The target was the bacterial ribonuclease VapC: MLAIDTNLIVRYLTGDHPQQSQRARVLIDGQPVFVAKTVMLEVEWVLRSAYEHDPADVRRALRAFAGLPSVTIEDGSVVAAALDLAERGMDFADALHLCTSAHCEGFASFDRRFVTTAKAAGYQHVREA

The starting nanobody, numbered sequentially like the target, was: EVQLLESGGGEVQPGGSLRLSCAASGFTFSKYNMSWYRQAPGKQREWVSTIARRRVTNYAESVKGRFTISRDNAKNTLYLQMSSLRAEDTAVYYCAKDNSMLTAEDGGFELYWGQGTLVTVKP

In silico complex, binder last:
């Protein structure tokens, strides 16, 4: 499998550079590729911040990308769970941090809104620091 | 229905400047990448520049540093400021709506474009 970086995925998803986007499509569609979960985190941030896409559109694009037959995501079920939490209003980075830490006895945060949202979604081990 | 109406073309001397405009309707303009393409006589259409939703811009190497793409999402209008024009920039310029996986409506990679506006740089 070939590991791919953030910019390849951004070009693939946005199509905003037809030459590089076409090369990204040939590469990603034409062979098995691997995506680290930290790369997925960066792609979400770039699309939402630099490109100013609506978070819902970004989440839909990330789900569609992860479902491509050539694409393998590191800890894909964890990333999928994080996207589900983000759909409920949690920041995607926070959701990914929480879902990656499911084996831990708890998760501490200074962010009261994050704690409230996580508990409402069934993550009762999350607490105010 | 998607409609794209280009304007601002004309004749100009080498080294001169023009500003092209494209009035867009029939879709949520602010959600899509918008692009300029051009076609010189006897050649295939070629990509000139793309602006993603707001500020991220990309340019073909042949126009980088001379052309500036911009958009006004409130007016549903795309612009191309062309400067330092050369004879090889003579072409019909087309405004295009780019679809992508980030669009809410279809997720496909299809281009819609208008009828074009002619730019002639005199020899």
């Amino acid at each position: 499998m070939l590991a791919i970086d953030t910019n390849l995925i951004v070009r693939y998803l946005t199509g905003d550079h037809p030459q590089q986007s076409q090369r990204a499509r040939v590469l990603i569609d034409g062979q098995p590729v691997f995506v680290a979960k930290t790369v997925m985190l960066e792609v979400e941030w770039v699309l939402r911040s630099a490109y100013e896409h609506d978070p819902a559109d970004v989440r839909r694009a990330l789900r569609a990308f992860a479902g491509l037959p050539s694409v393998t995501i590191e800890d894909g079920s964890v990333v999928a769970a994080a996207l589900d939490l983000a759909e409920r209003g949690m920041d995607f980075a926070d959701a990914l941090h929480l879902c990656t830490s499911a084996h831990c006895e708890g998760f501490a945060s200074f962010d009261r809104r994050f704690v409230t949202t996580a508990k409402a979604a069934g993550y009762q081990h999350v607490r105010e620091a | 229905e998607v409609q794209l109406l280009e304007s601002g073309g004309g004749e100009v001397q080498p080294g001169g400047s023009l500003r092209l405009s494209c009035a867009a309707s029939g879709f949520t303009f602010s959600k899509y990448n918008m692009s300029w393409y051009r076609q010189a006589p006897g050649k295939q259409r070629e990509w000139v520049s793309t602006i993603a939703r707001r500020r991220v811009t990309n340019y073909a190497e042949s126009v980088k540093g001379r052309f500036t793409i911009s958009r006004d999402n409130a007016k549903n209008t795309l612009y191309l400021q062309m400067s330092s024009l050369r004879a090889e920039d003579t072409a019909v310029y087309y405004c295009a709506k780019d679809n992508s996986m980030l669009t809410a409506e279809d997720g496909g990679f299809e281009l819609y474009w208008g009828q074009g506006t002619l730019v002639t740089v005199k020899p």

All structures and effects on binding described here came from computation, and none was measured experimentally.

The first mutant carried Thr28Ala, at a CDR1 position with no stable contact with the target. It ranked about level with the starting design and was not kept. Alanine also stayed clear of VapC, which probably explained the tolerance.

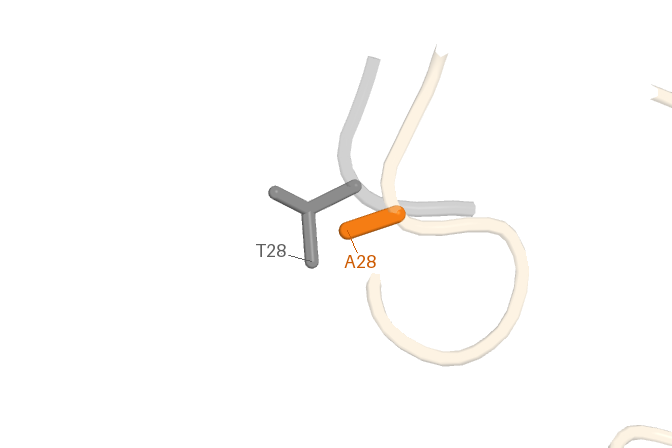
Thr28Ala, with the old side chain in gray and the new in orange; target residues, blue in other close-ups, were too distant to draw. The close-ups each come from a single predicted structure, whose polar contacts are dashed; the discussion ignores those that don't recur across predictions.

Ala52His in CDR2 was next paired with Ala104Arg in CDR3. Ala52 lay against target Tyr51, while Ala104 only grazed target Asp57 and Arg60. The mutant ranked lower than the starting design and could not be placed reliably on VapC. Either larger side chain may have crowded the interface.

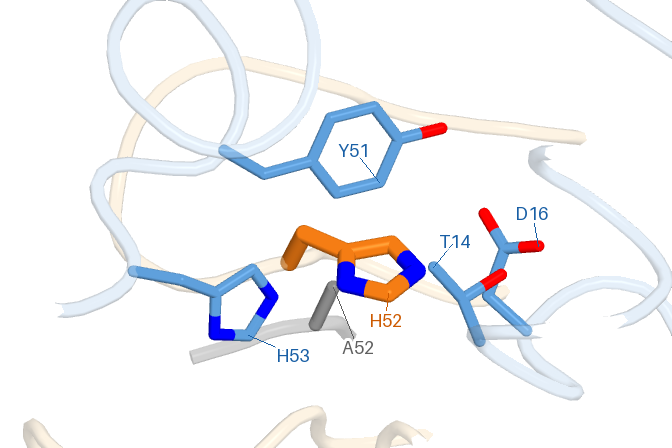
Ala52His with target Thr14, Asp16, Tyr51 and His53.

Val56Tyr and Met101Leu altered a CDR2 valine that touched target Tyr51 and a CDR3 methionine that contacted target Tyr12, Leu13 and Ala64, with a backbone hydrogen bond to Leu13. Together they were expected to reduce affinity. The model gave no dependable binding geometry, and neither mutation could be singled out as the cause.

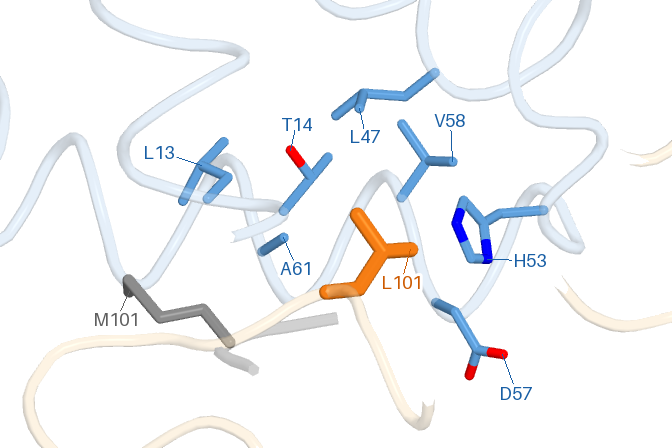
Met101Leu with target Leu13, Leu47, His53, Asp57 and Ala61.

In CDR3, Thr103Ser was combined with Ala104Pro. The backbone of Thr103 had hydrogen-bonded to target Arg60, which Ala104 also brushed. This mutant ranked higher and became the best design so far. Ser103 formed a backbone hydrogen bond with target Leu13, and Pro104 settled against target Tyr12 and Ala64, although some packing was lost, including that of binder Met101 on Tyr12. Proline may have stiffened the loop against this nonpolar patch, but its contribution was not separated from that of serine.

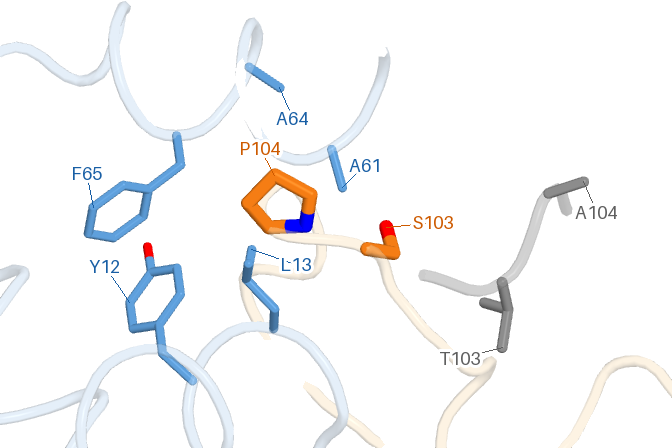
Ala104Pro and Thr103Ser with target Tyr12, Leu13 and Ala64, the old binder superimposed on the new pose.

Asn58Ser and Ser103Met were then introduced into this design. Asn58, in CDR2, hydrogen-bonded to target Arg11 and Asp16 and rested against His17, while Ser103 held the backbone bond to target Leu13. The pair ranked lower. Ser58 still reached His17 and the Asp16 backbone, but not the Arg11 and Asp16 side chains. Met103 kept its backbone bond and added packing on Leu13, while binder Pro104 lost its contacts. A thinner polar network, a displaced CDR3 or both could have been responsible.

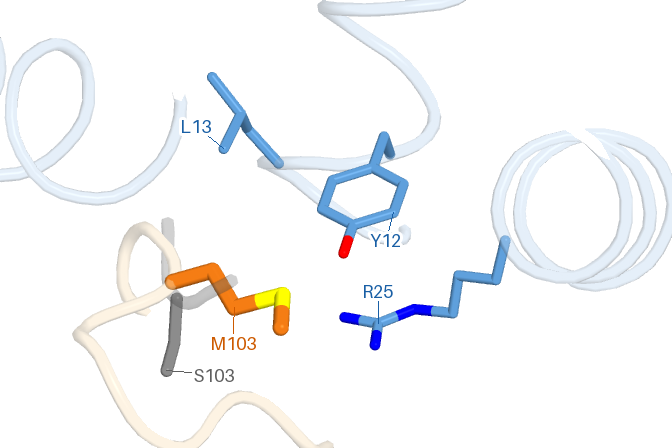
Ser103Met with target Tyr12, Leu13 and Arg25.

Asn58Val replaced the same hydrogen-bonding asparagine, and the accompanying Pro104Leu replaced the proline lying on target Tyr12 and Ala64. Affinity was expected to fall sharply, and no reliable pose emerged. Valine lacks a polar side chain and leucine lacks proline's backbone restraint, so either change was a plausible cause.

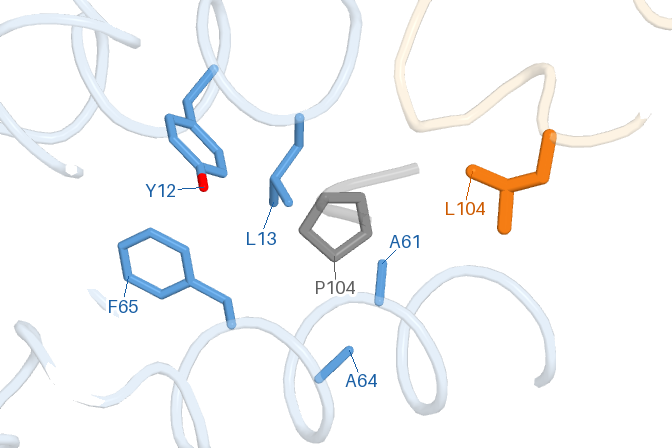
Pro104Leu, overlaid on the earlier design's pose, with target Tyr12, Leu13 and Ala64.

Asn58Trp changed only the residue bonded to target Arg11 and Asp16. It ranked far below the best design so far. Its placement was uncertain, but the bulky indole probably could not reproduce the hydrogen bonds of a compact amide at this polar site.

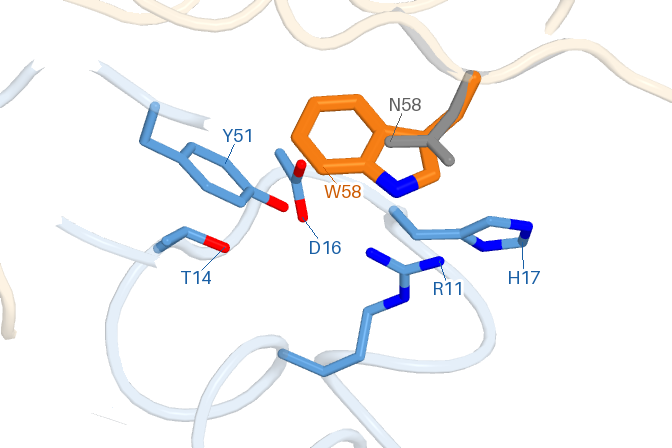
Asn58Trp, overlaid on the earlier design's pose, with target Arg11, Asp16 and His17.

Another CDR3 mutant joined Leu102Phe with Asp106Ser. Leu102 nestled among target Leu13, Leu47, His53, Asp57 and Ala61, whereas Asp106 had no lasting partner. The combination was expected to reduce affinity. Phe102 lay against target Leu13 and Ala64 and took over the Leu13 backbone bond from binder Ser103, while Ser106 remained unengaged. The ring apparently fitted poorly in the pocket that leucine had filled, although an effect of Asp106Ser could not be excluded.

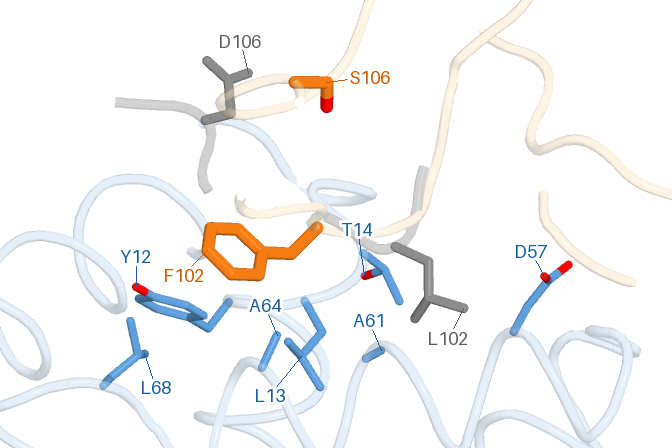
Leu102Phe and Asp106Ser with target Leu13, Asp57, Ala61 and Ala64.

Ala52Ser and Val56Asp changed the CDR2 residues resting on target Tyr51, with Val56 also touching target Ala50. The mutant ranked far lower, and its binding mode could not be established. Polar groups, particularly a carboxylate near target Asp16, may have been costly to bury here.

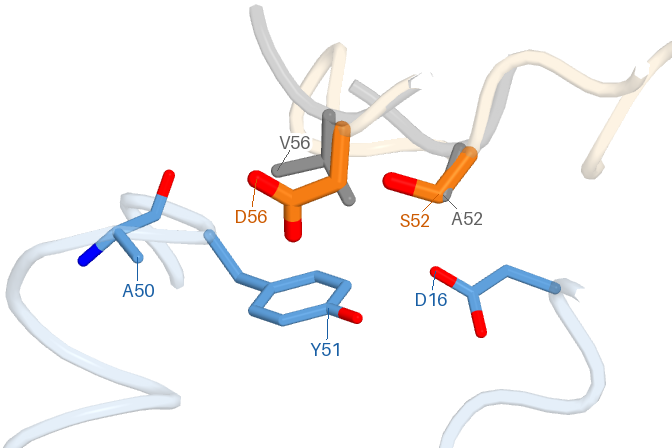
Val56Asp and Ala52Ser, overlaid on the earlier design's pose, with target Asp16, Ala50 and Tyr51.

Val56Thr revisited the contact with target Ala50 and Tyr51, together with Ser103Val at the backbone link to target Leu13. A large reduction in affinity was predicted, again without a trustworthy pose. Threonine preserves valine's shape but adds a hydroxyl, which may have disfavored packing; alternatively, a branched residue at 103 may have distorted CDR3.

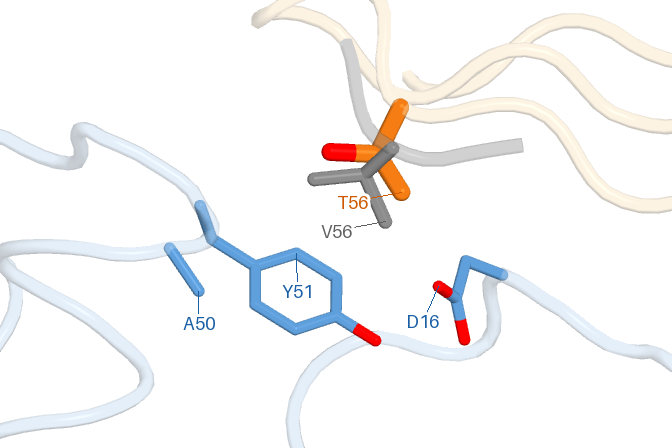
Val56Thr with target Asp16, Ala50 and Tyr51.

Arg53Ser shortened a CDR2 side chain that had leaned on target His53. It ranked far higher and was carried forward. Ser53 hydrogen-bonded to the backbone of target Ala50 and packed against Tyr51 and Glu52, while binder Lys31 gained salt bridges to target Asp54 and Asp57. The small residue probably let CDR1 and CDR2 seat more closely, outweighing losses that included the bond between binder Ser103 and target Leu13.

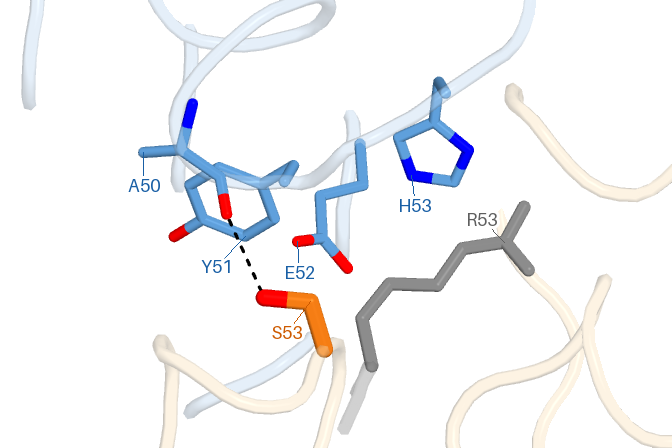
Arg53Ser with target Ala50, Tyr51, Glu52 and His53.

Asn58His and Met101Leu followed. Asn58 still bonded to target Arg11 and Asp16, and Met101 still contacted target Tyr12, Leu13 and Ala64. The pair was expected to enhance affinity, and both mutations were retained. His58 gave up Arg11 but hydrogen-bonded to Asp16 and packed against it and target His17. Leu101 entered the pocket formed by target Leu13, Leu47, His53, Asp57 and Ala61, previously occupied by binder Leu102, and binder Asn99 gained a hydrogen bond to the backbone of target Gly15. This rearrangement of CDR3 may have improved the fit, and it suggested that the earlier result with Met101Leu reflected Val56Tyr or the different background.

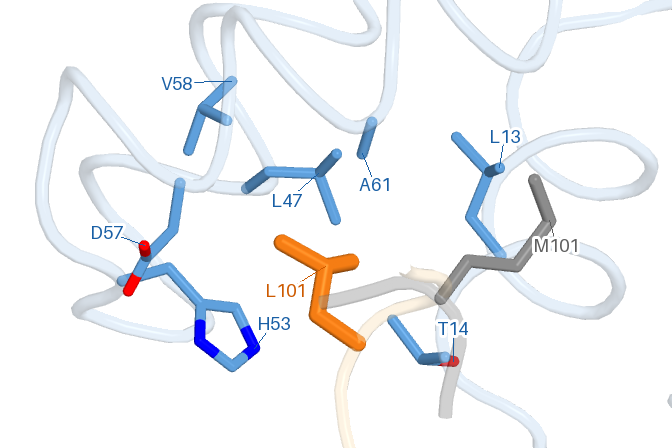
Met101Leu with target Leu13, Leu47, His53, Val58 and Ala61.

Leu101Met restored methionine in place of the pocket leucine, alongside Ser103Asp at a position that no longer touched the target consistently. This mutant ranked far lower than the best design so far. Met101 moved to target Tyr12 and Leu13, binder Leu102 returned toward the pocket, and the Asn99 hydrogen bond disappeared. Asp103 found no partner, so any cost of its charge was not apparent from direct contacts.

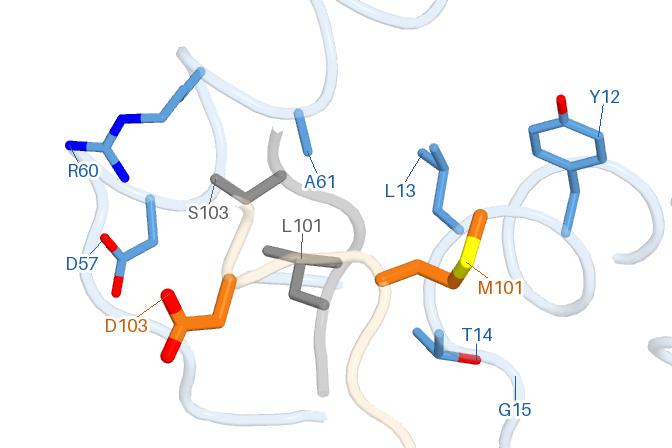
Leu101Met and Ser103Asp with target Tyr12, Leu13, Gly15 and Asp57.

Leu101Met was also made alone, again replacing the leucine in the pocket around target Leu47. It ranked lower. Met101 contacted target Thr14, Tyr51 and His53, leaving Leu47 to binder Leu102. Leucine was therefore favored at 101 in this background, probably because its branched shape filled the pocket better. The milder decline also implied that Ser103Asp had added to the preceding loss.

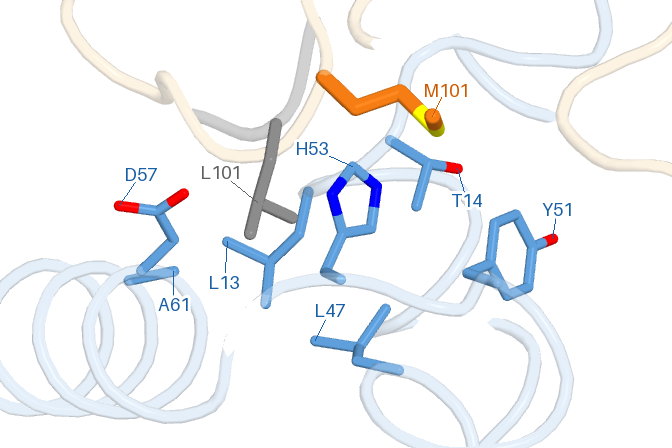
Leu101Met with target Thr14, Leu47, Tyr51 and His53.

Phe109Gln removed a CDR3 ring that lay against target Arg25. Predicted affinity was essentially unchanged, and the mutation was not adopted. Gln109 made no persistent contact, suggesting that this packing contributed little.

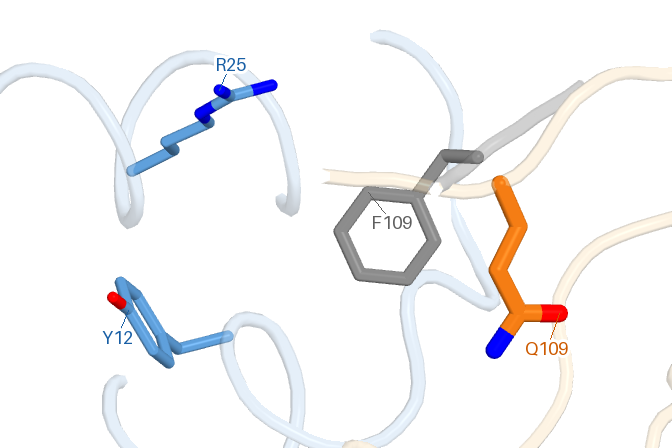
Phe109Gln with target Tyr12 and Arg25.

The best design overall carried Arg53Ser, Asn58His, Met101Leu, Thr103Ser and Ala104Pro, and ranked far higher than the starting nanobody: EVQLLESGGGEVQPGGSLRLSCAASGFTFSKYNMSWYRQAPGKQREWVSTIASRRVTHYAESVKGRFTISRDNAKNTLYLQMSSLRAEDTAVYYCAKDNSLLSPEDGGFELYWGQGTLVTVKP

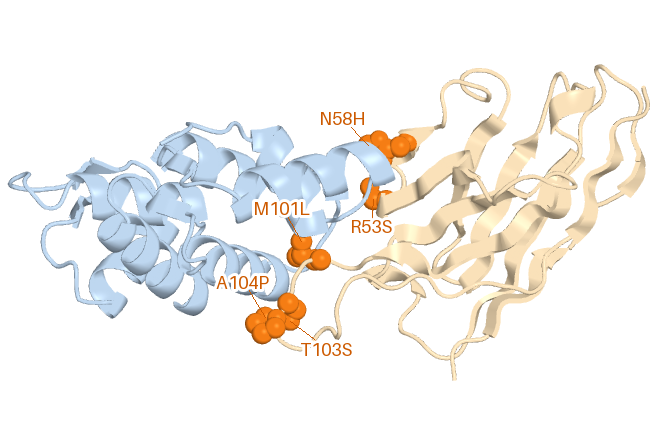
The final complex, with VapC in pale blue, the nanobody in pale orange and the side chains that differ from the start as orange spheres.

Taken together, the predictions favored a binder that engaged VapC mainly through CDR2 and CDR3. Against target Ala50 to Glu52, they favored a small hydrogen-bonding serine at binder position 53, the clearest gain from a single mutation, supported by compact, nonpolar Ala52 and Val56 and by a salt bridge from Lys31 to target Asp57. Position 58 was best served by histidine or asparagine hydrogen-bonded to target Asp16. In CDR3, the preferred arrangement placed Leu101 in the pocket around target Leu13, Leu47 and Ala61, with Leu102 bonded to the Leu13 backbone and followed by the Ser103–Pro104 pair.

The predictions argued against arginine at binder position 53, tryptophan at 58 and, in the later designs, methionine at 101 or aspartate at 103. Larger or more polar residues at 52 and 56, serine or valine at 58, phenylalanine at 102 and bulkier residues at 103 or 104 also appeared unfavorable, although that evidence came only from double mutants.